# Changing the interface of a minibinder for Immunity protein 50

The target was Immunity protein 50 of a polymorphic toxin system from Burkholderiaceae.

Target sequence: MSERAVPWEPLATVNYPCPRLEFQFSDDDDLRVVMHFSELNTGDKPQKQDLELRFSGVIGLRWVPEFQGSIVQPPVPSRPKCQEGAWARWVLPVVVVENSTWLSQYMDLPGTENRQHFSIVCMEDLLDVIAVADVRVVWIARD

Starting binder: MDRRMRFILNGNVLEIIKPEGAKVKMTLDKEEQILTIKVKDPDGKKYEVKVDLKKGEIKIKEL

This is the structural model for those sequences.
Amino acid sequence: MSERAVPWEPLATVNYPCPRLEFQFSDDDDLRVVMHFSELNTGDKPQKQDLELRFSGVIGLRWVPEFQGSIVQPPVPSRPKCQEGAWARWVLPVVVVENSTWLSQYMDLPGTENRQHFSIVCMEDLLDVIAVADVRVVWIARD
Amino acid sequence: MDRRMRFILNGNVLEIIKPEGAKVKMTLDKEEQILTIKVKDPDGKKYEVKVDLKKGEIKIKEL
Repeated sequence: MSERAVPWEPLATVNYPCPRLEFQFSDDDDLRVVMHFSELNTGDKPQKQDLELRFSGVIGLRWVPEFQGSIVQPPVPSRPKCQEGAWARWVLPVVVVENSTWLSQYMDLPGTENRQHFSIVCMEDLLDVIAVADVRVVWIARD
Repeated sequence: MDRRMRFILNGNVLEIIKPEGAKVKMTLDKEEQILTIKVKDPDGKKYEVKVDLKKGEIKIKEL
């Protein structure tokens, strides 16, 4: 079975650009990812500006800093694109990789059956995470 | 499975395999393209890992 990038349901309707992200492991061993949707992606009306994703049980991380201009192949198969509106050319910022060969390397470990391979794309970075499927999603109001 | 944190650099793709209980802090200098990773493994041993993304090099220093 080949790898396939599918929409991740909590963000399946988020289809506009994210110029950059930040990530940090917190003191409780979660990975906090903050996705910064810039003012440029809203045109007439602001969208939610920042999105915090908190991943638990992280066992793998793949990061491509400064992705733009890189000739490294994408970490996932072709990603779904926006279906409607001004952002029809943008990809979904977070997808799940089905049949992930990377995730399959961990299948023999105890307690890994509930992990997923998440792939996060912004304009500057690619970040892939193997973590527990139950991800906390928080929109951060910008002042 | 290796119980230590592992770092694998393929071109400019950095892969990190993180065991439970490892504490990690990352700082990226985008101008110099150097990633500094400070690790405290589950046994309390501390490392500093520097990834030079321009040269494709990883250097590990015990702290």

The structures and binding effects described here, however plausible, were computed and not measured.

## Variant 1: Val24Met + Met26Leu

In the binder's third strand, Val24 rested against target Phe25, and Met26 against target Phe23. The complex bearing Val24Met + Met26Leu was predicted to be about as tight as that of the starting binder, which remained the parent sequence.

Met24 still touched Phe25 and Leu26 reached both rings, but hydrogen bonds to target Ser70, Asp27 and Asp29 disappeared. Gains and losses may have cancelled.

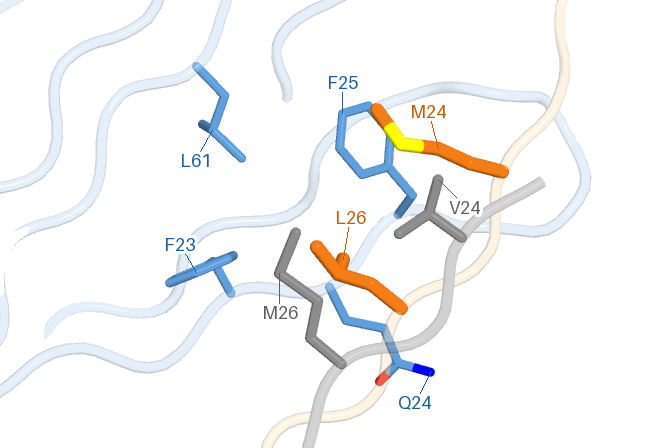
Val24Met + Met26Leu beside target Phe23 and Phe25, with old side chains gray, new ones orange and target residues blue. Dashes in these pictures mark polar contacts in a single prediction; the description keeps to bonds found in a majority of the models.

## Variant 2: Asn12Glu + Glu15Lys + Ile16Ala

Binder Asn12 hydrogen-bonded to target Ser70. In the binder's second strand, Glu15 lay against target Arg62 and hydrogen-bonded to target Trp102, while Ile16 met target Leu61 through both backbone hydrogen bonding and packing. The triple mutant was expected to bind far less avidly than the parent sequence.

It could not be placed reliably on the target. Lysine may have repelled Arg62, and alanine offered Leu61 little nonpolar surface.

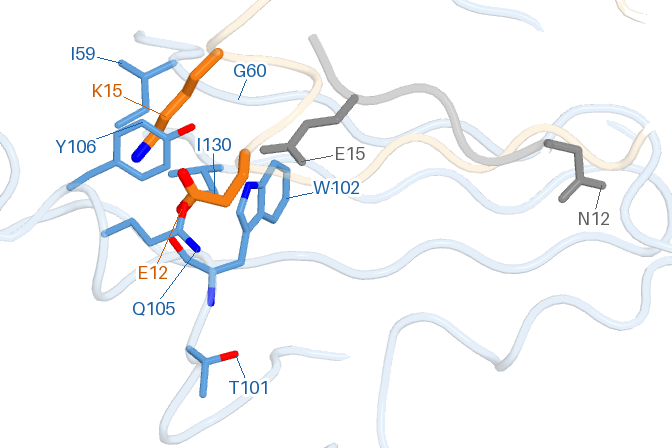
Glu15Lys and Asn12Glu overlaid on the parent's pose, with target Ile59, Trp102 and Tyr106.

## Variant 3: Lys18Phe + Gly21Asp

Binder Lys18 touched target Phe25, paired its backbone with target Ile59 and formed a salt bridge with target Asp29, which also hydrogen-bonded to the backbone of binder Gly21. The predicted consequence of Lys18Phe + Gly21Asp was weakened binding.

No dependable model of the complex emerged. Removing a positive charge and adding a negative one beside Asp29 plausibly turned attraction into repulsion.

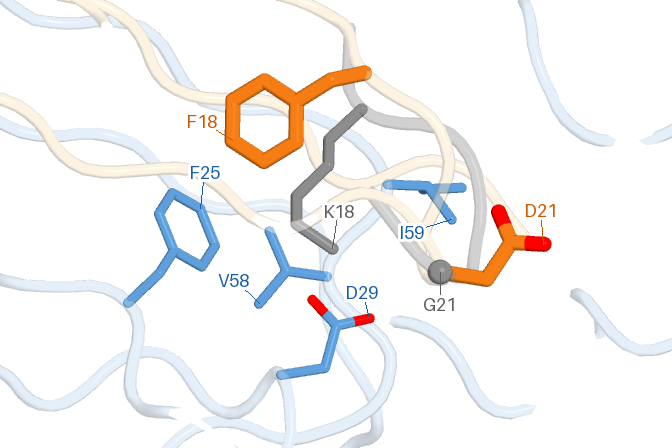
Lys18Phe + Gly21Asp overlaid on the parent's pose, near target Phe25, Asp29 and Ile59.

## Variant 4: Glu15Val + Lys30Asn + Leu53Pro

Besides Glu15, the partner of target Arg62 and Trp102, two binder loop residues changed: Lys30, salt-bridged to target Glu124, and Leu53, which touched target Pro65. Once these changes were introduced, the modelled interaction weakened.

The binding geometry was uncertain. Valine could not hydrogen-bond to Trp102, though the lost lysine charge or proline's restricted backbone could also have mattered.

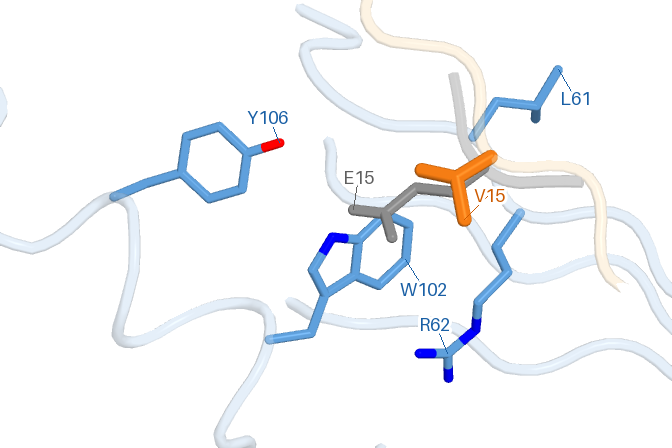
Glu15Val near target Arg62, Trp102 and Tyr106.

## Variant 5: Glu15Arg + Leu53Lys

Positive side chains replaced binder Glu15, beside target Arg62 and Trp102, and binder Leu53, beside target Pro65. For Glu15Arg + Leu53Lys, predicted binding was far lower.

The new contacts could not be determined. Arginine facing Arg62 suggested charge repulsion, and lysine probably suited the nonpolar proline ring less than leucine had.

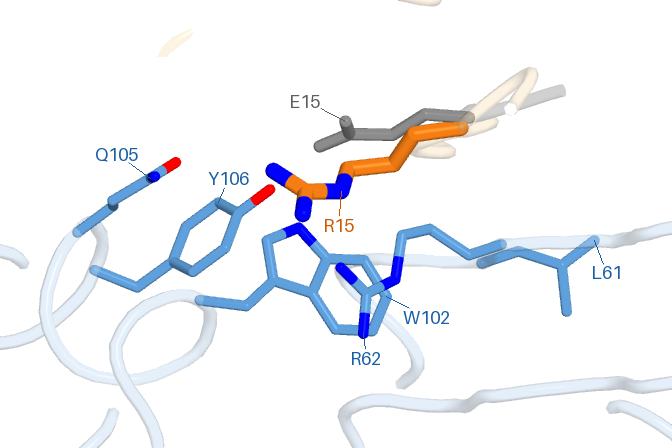
Glu15Arg overlaid on the parent's pose, near target Arg62 and Trp102.

## Variant 6: Val13Glu + Met26Leu + Leu35Val

Binder Val13 contacted target Val64 and Val72, Met26 contacted target Phe23, and Leu35 contacted target Trp63. The complex bearing these changes was predicted to be far tighter, and this variant became the parent sequence.

Glu13 kept Val64 and exchanged Val72 for target Arg62. Leu26 reached target Phe23, Phe25 and Trp63, while Val35 stayed against Trp63. A second acid near Arg62 and fuller packing among the rings were both plausible causes, but no change was tested alone.

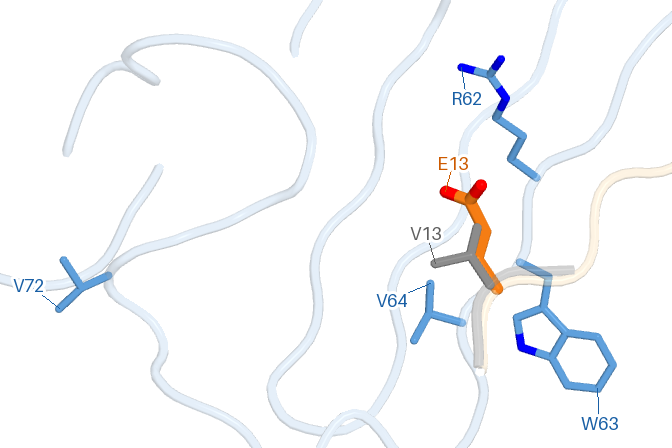
Val13Glu among target Arg62, Trp63, Val64 and Val72.

## Variant 7: Ile16Gln + Lys30Tyr

Binder Ile16 paired with and leaned on target Leu61, whereas Lys30 now only grazed target Glu66 and Glu124. The Ile16Gln + Lys30Tyr mutant was expected to bind far less avidly.

No trustworthy arrangement was found. Isoleucine is hydrophobic and favors strands, so its replacement by polar glutamine seemed the likelier cause.

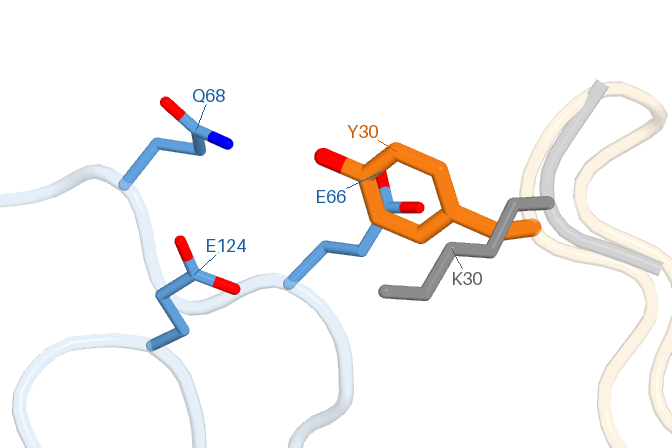
Lys30Tyr overlaid on the parent's pose, near target Glu66, Gln68 and Glu124.

## Variant 8: Ile16Lys + Lys23Arg

Binder Ile16 again gave up its place against target Leu61, and Lys23, in marginal contact with target Asp27, became arginine. The computed consequence was greatly weakened binding.

The binder's placement was unresolved. Lys23Arg conserved charge, so suspicion fell mainly on putting a lysine against nonpolar Leu61.

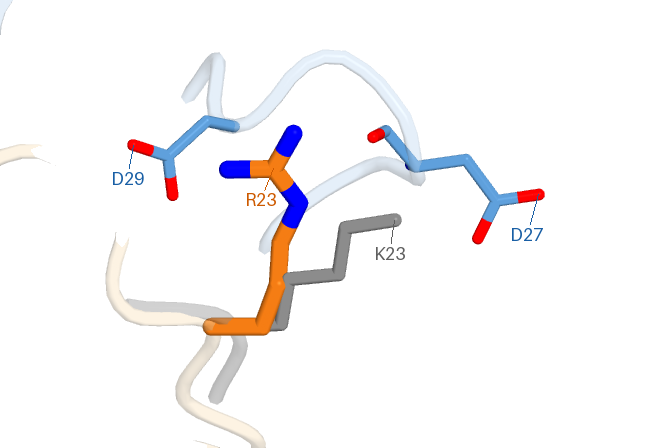
Lys23Arg overlaid on the parent's pose, near target Asp27 and Asp29.

## Variant 9: Met1Ser + Val24Met

Binder Met1 had no lasting contact with the target, and Val24 touched target Phe25. Once Met1Ser + Val24Met was introduced, the predicted interaction strengthened, and both changes entered the parent sequence.

Ser1 made no steady contact, and Met24 stayed on Phe25. Binder Leu26 left that ring but gained a backbone hydrogen bond to target Gln24, and binder Lys30 settled against target Glu66. The longer methionine may have fitted Phe25 better. However, it had brought no net gain in variant 1, so the surrounding sequence or Ser1 may have contributed.

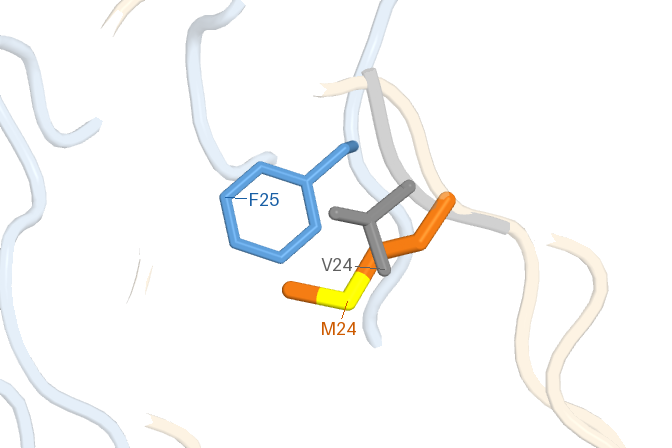
Val24Met beside target Phe25.

## Variant 10: Glu15Arg + Ala22Gly + Leu26Phe

Binder Glu15 now formed a salt bridge with target Arg62 alongside its hydrogen bond to target Trp102. Binder Ala22 brushed target Asp29, and Leu26 lay against target Phe23 and Trp63. For this triple change, computed binding was far lower.

The model gave no reliable contacts. Charge reversal beside Arg62 was again suspect, although flexible glycine or bulky phenylalanine could have added to the cost.

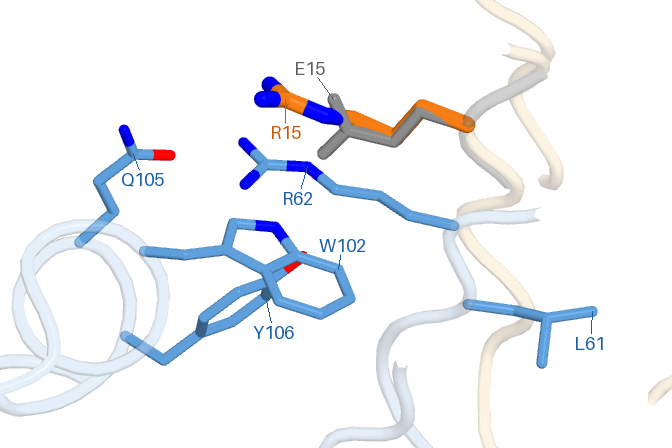
Glu15Arg overlaid on the parent's pose, with target Arg62, Trp102 and Tyr106.

## Variant 11: Leu14Tyr + Glu15Gln + Lys25Ala

Binder Leu14 paired its backbone with target Trp63, Glu15 engaged target Arg62 and Trp102, and Lys25 skimmed target Gln24. The complex bearing these changes was predicted to be far looser.

Its structure was uncertain. Glutamine resembles glutamate in size but cannot form a salt bridge, which offered one explanation without clearing the other changes.

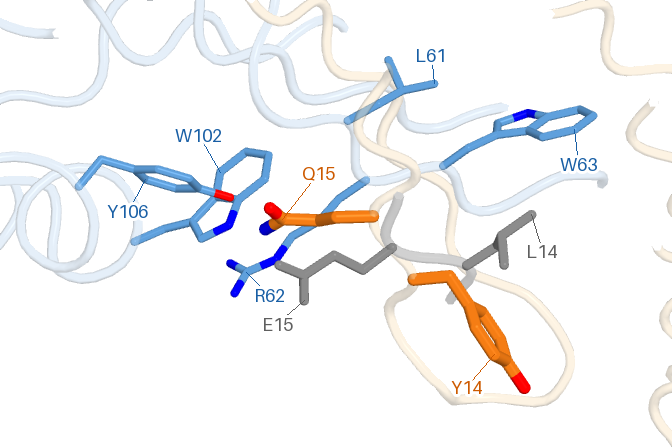
Leu14Tyr and Glu15Gln overlaid on the parent's pose, near target Arg62, Trp63 and Trp102.

## Variant 12: Glu13Val + Met24Val + Leu26Met

Three binder positions reverted to their starting residues. Glu13 had touched target Val64 and formed a salt bridge with target Arg62, Met24 had touched target Phe25, and Leu26 had engaged target Phe23, Gln24 and Trp63. The mutant was expected to bind far less avidly than the parent sequence.

Val13 kept only Val64, and Val24 kept Phe25. Met26 touched Phe23 and Phe25 but lost Trp63 and the Gln24 hydrogen bond. The retained binder residues Ser1 and Val35 were apparently insufficient to sustain the earlier gains.

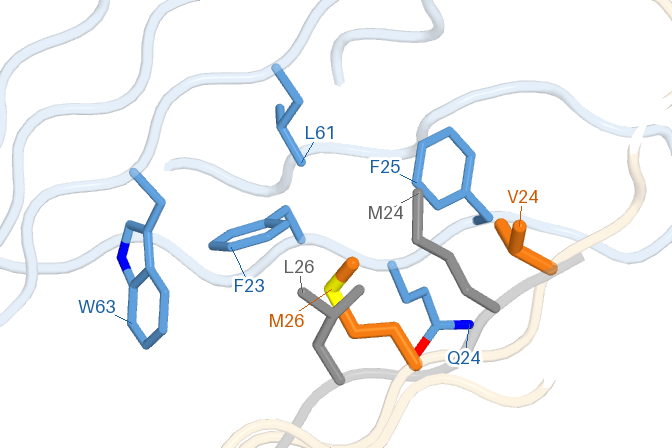
Met24Val and Leu26Met near target Phe23, Phe25 and Trp63.

## Variant 13: Leu14Asn + Ala22Glu

Binder Leu14 hydrogen-bonded to target Trp63 through the backbone, and Ala22 lay just within reach of target Asp29. The predicted consequence of Leu14Asn + Ala22Glu was much weaker binding.

No convincing complex was obtained. Asparagine favors strands less than leucine and may have disturbed the pairing, while glutamate may have repelled Asp29.

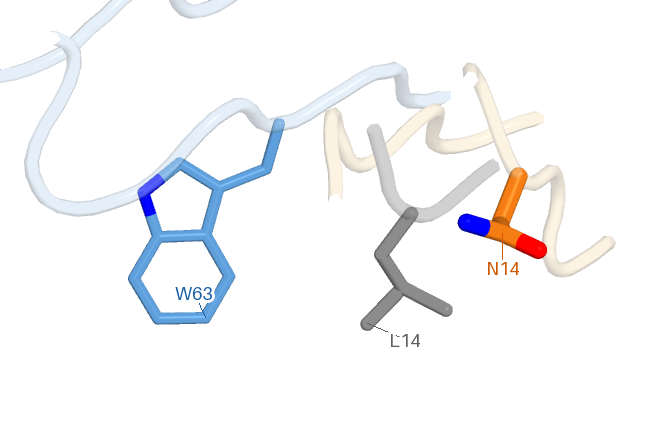
Leu14Asn overlaid on the parent's pose, beside target Trp63.

## Variant 14: Met5Pro + Glu32Lys

Met5 and Glu32 sat in binder loops without persistent target contacts. Once Met5Pro + Glu32Lys was introduced, the modelled interaction strengthened, and this variant became the parent sequence.

Neither new residue engaged the target steadily. Elsewhere, binder Lys18 gained packing against target Ile59 and Leu26 regained target Phe25, while Gly21 lost its hydrogen bond to target Asp29. These contacts did not clearly explain the gain.

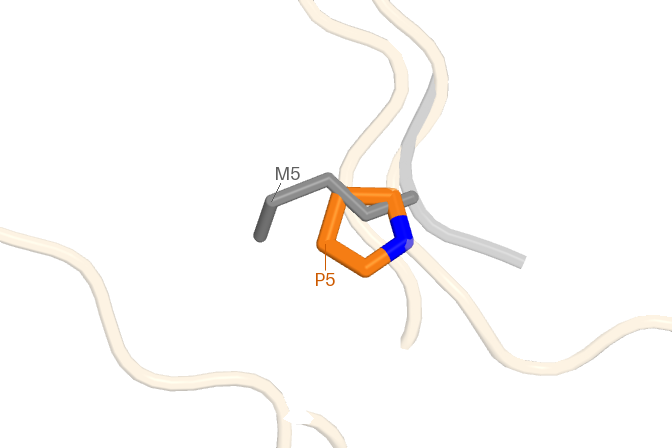
Met5Pro, with no target residue close enough to draw.

## Variant 15: Glu13Trp + Gly21Phe

Binder Glu13 touched target Val64 and formed a salt bridge with target Arg62, while Gly21 scarcely met target Asp29. For Glu13Trp + Gly21Phe, predicted binding was far lower.

Trp13 still touched both neighbors, and the Phe21 backbone hydrogen-bonded to Asp29. However, the salt bridge vanished, as did hydrogen bonds to target Gln24 and Glu66. Aromatic bulk apparently could not replace those polar interactions.

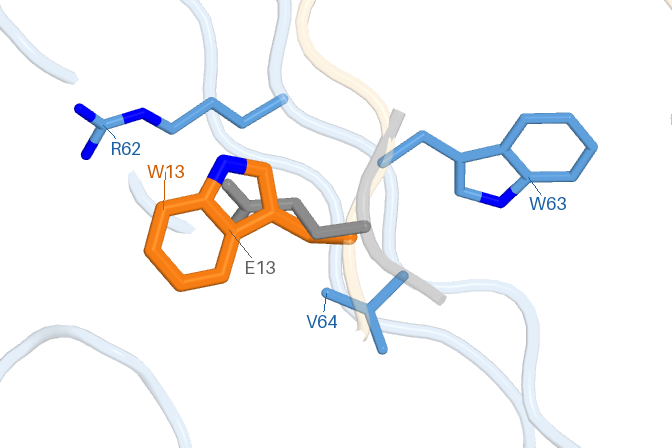
Glu13Trp beside target Arg62, Trp63 and Val64.

## Variant 16: Glu15Asp + Leu26Asp

Binder Glu15 engaged target Arg62 and Trp102, and Leu26 nestled among target Phe23, Phe25 and Trp63. The complex bearing Glu15Asp + Leu26Asp was predicted to be looser.

Asp15 kept the salt bridge but lost the Trp102 hydrogen bond, probably because it was shorter. Asp26 touched target Gln24 and hydrogen-bonded to the Phe25 backbone, abandoning all three rings. A new salt bridge between binder Glu20 and target Arg115 evidently did not compensate.

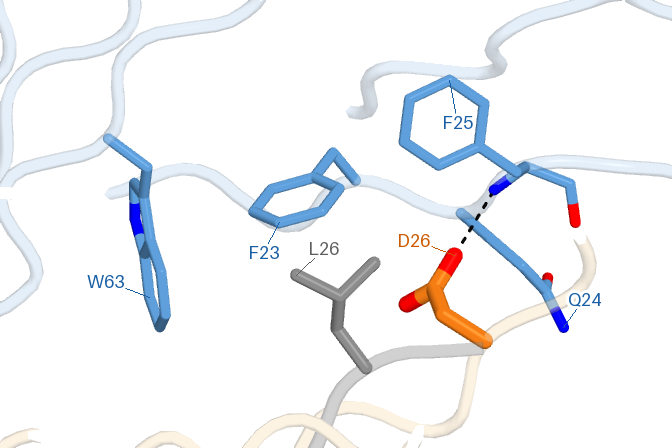
Leu26Asp among target Phe23, Gln24, Phe25 and Trp63.

## The final design and what the target wanted

Variant 14 was the best design, predicted to bind far more tightly than the starting binder. It carried Met1Ser + Met5Pro + Val13Glu + Val24Met + Met26Leu + Glu32Lys + Leu35Val.

Final sequence: SDRRPRFILNGNELEIIKPEGAKMKLTLDKEKQIVTIKVKDPDGKKYEVKVDLKKGEIKIKEL

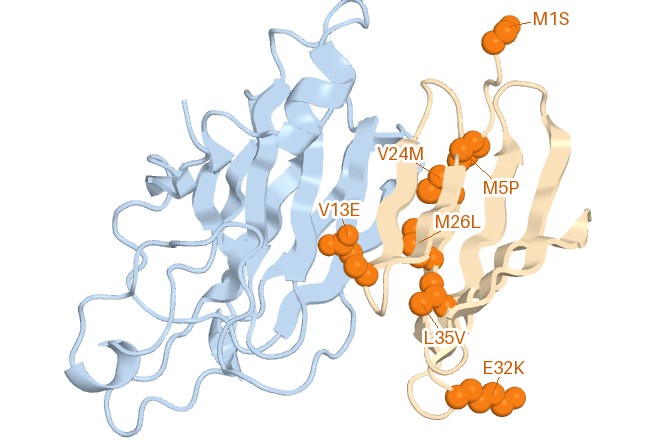
The final complex, with the target pale blue, the binder pale orange and side chains that differ from the start as orange spheres.

Because changes always came in groups, the preferences at single positions were inferences. The predictions favored a binder strand whose residues 14, 16 and 18 paired with the backbone of target Trp63, Leu61 and Ile59, with hydrophobic side chains at 14 and 16. Complementary charges lined this strand: binder Glu13 and Glu15 faced target Arg62, with Glu15 long enough to reach target Trp102, and binder Lys18 faced target Asp29.

For the target's aromatic patch of Phe23, Phe25 and Trp63, the predictions favored nonpolar side chains of moderate size, supplied by binder Met24, Leu26, Leu28 and Val35. They disfavored variants that removed the binder's charges at 13, 15 or 18, put polar residues at 14, 16 or 26, shrank Ile16, or added an acid near target Asp29.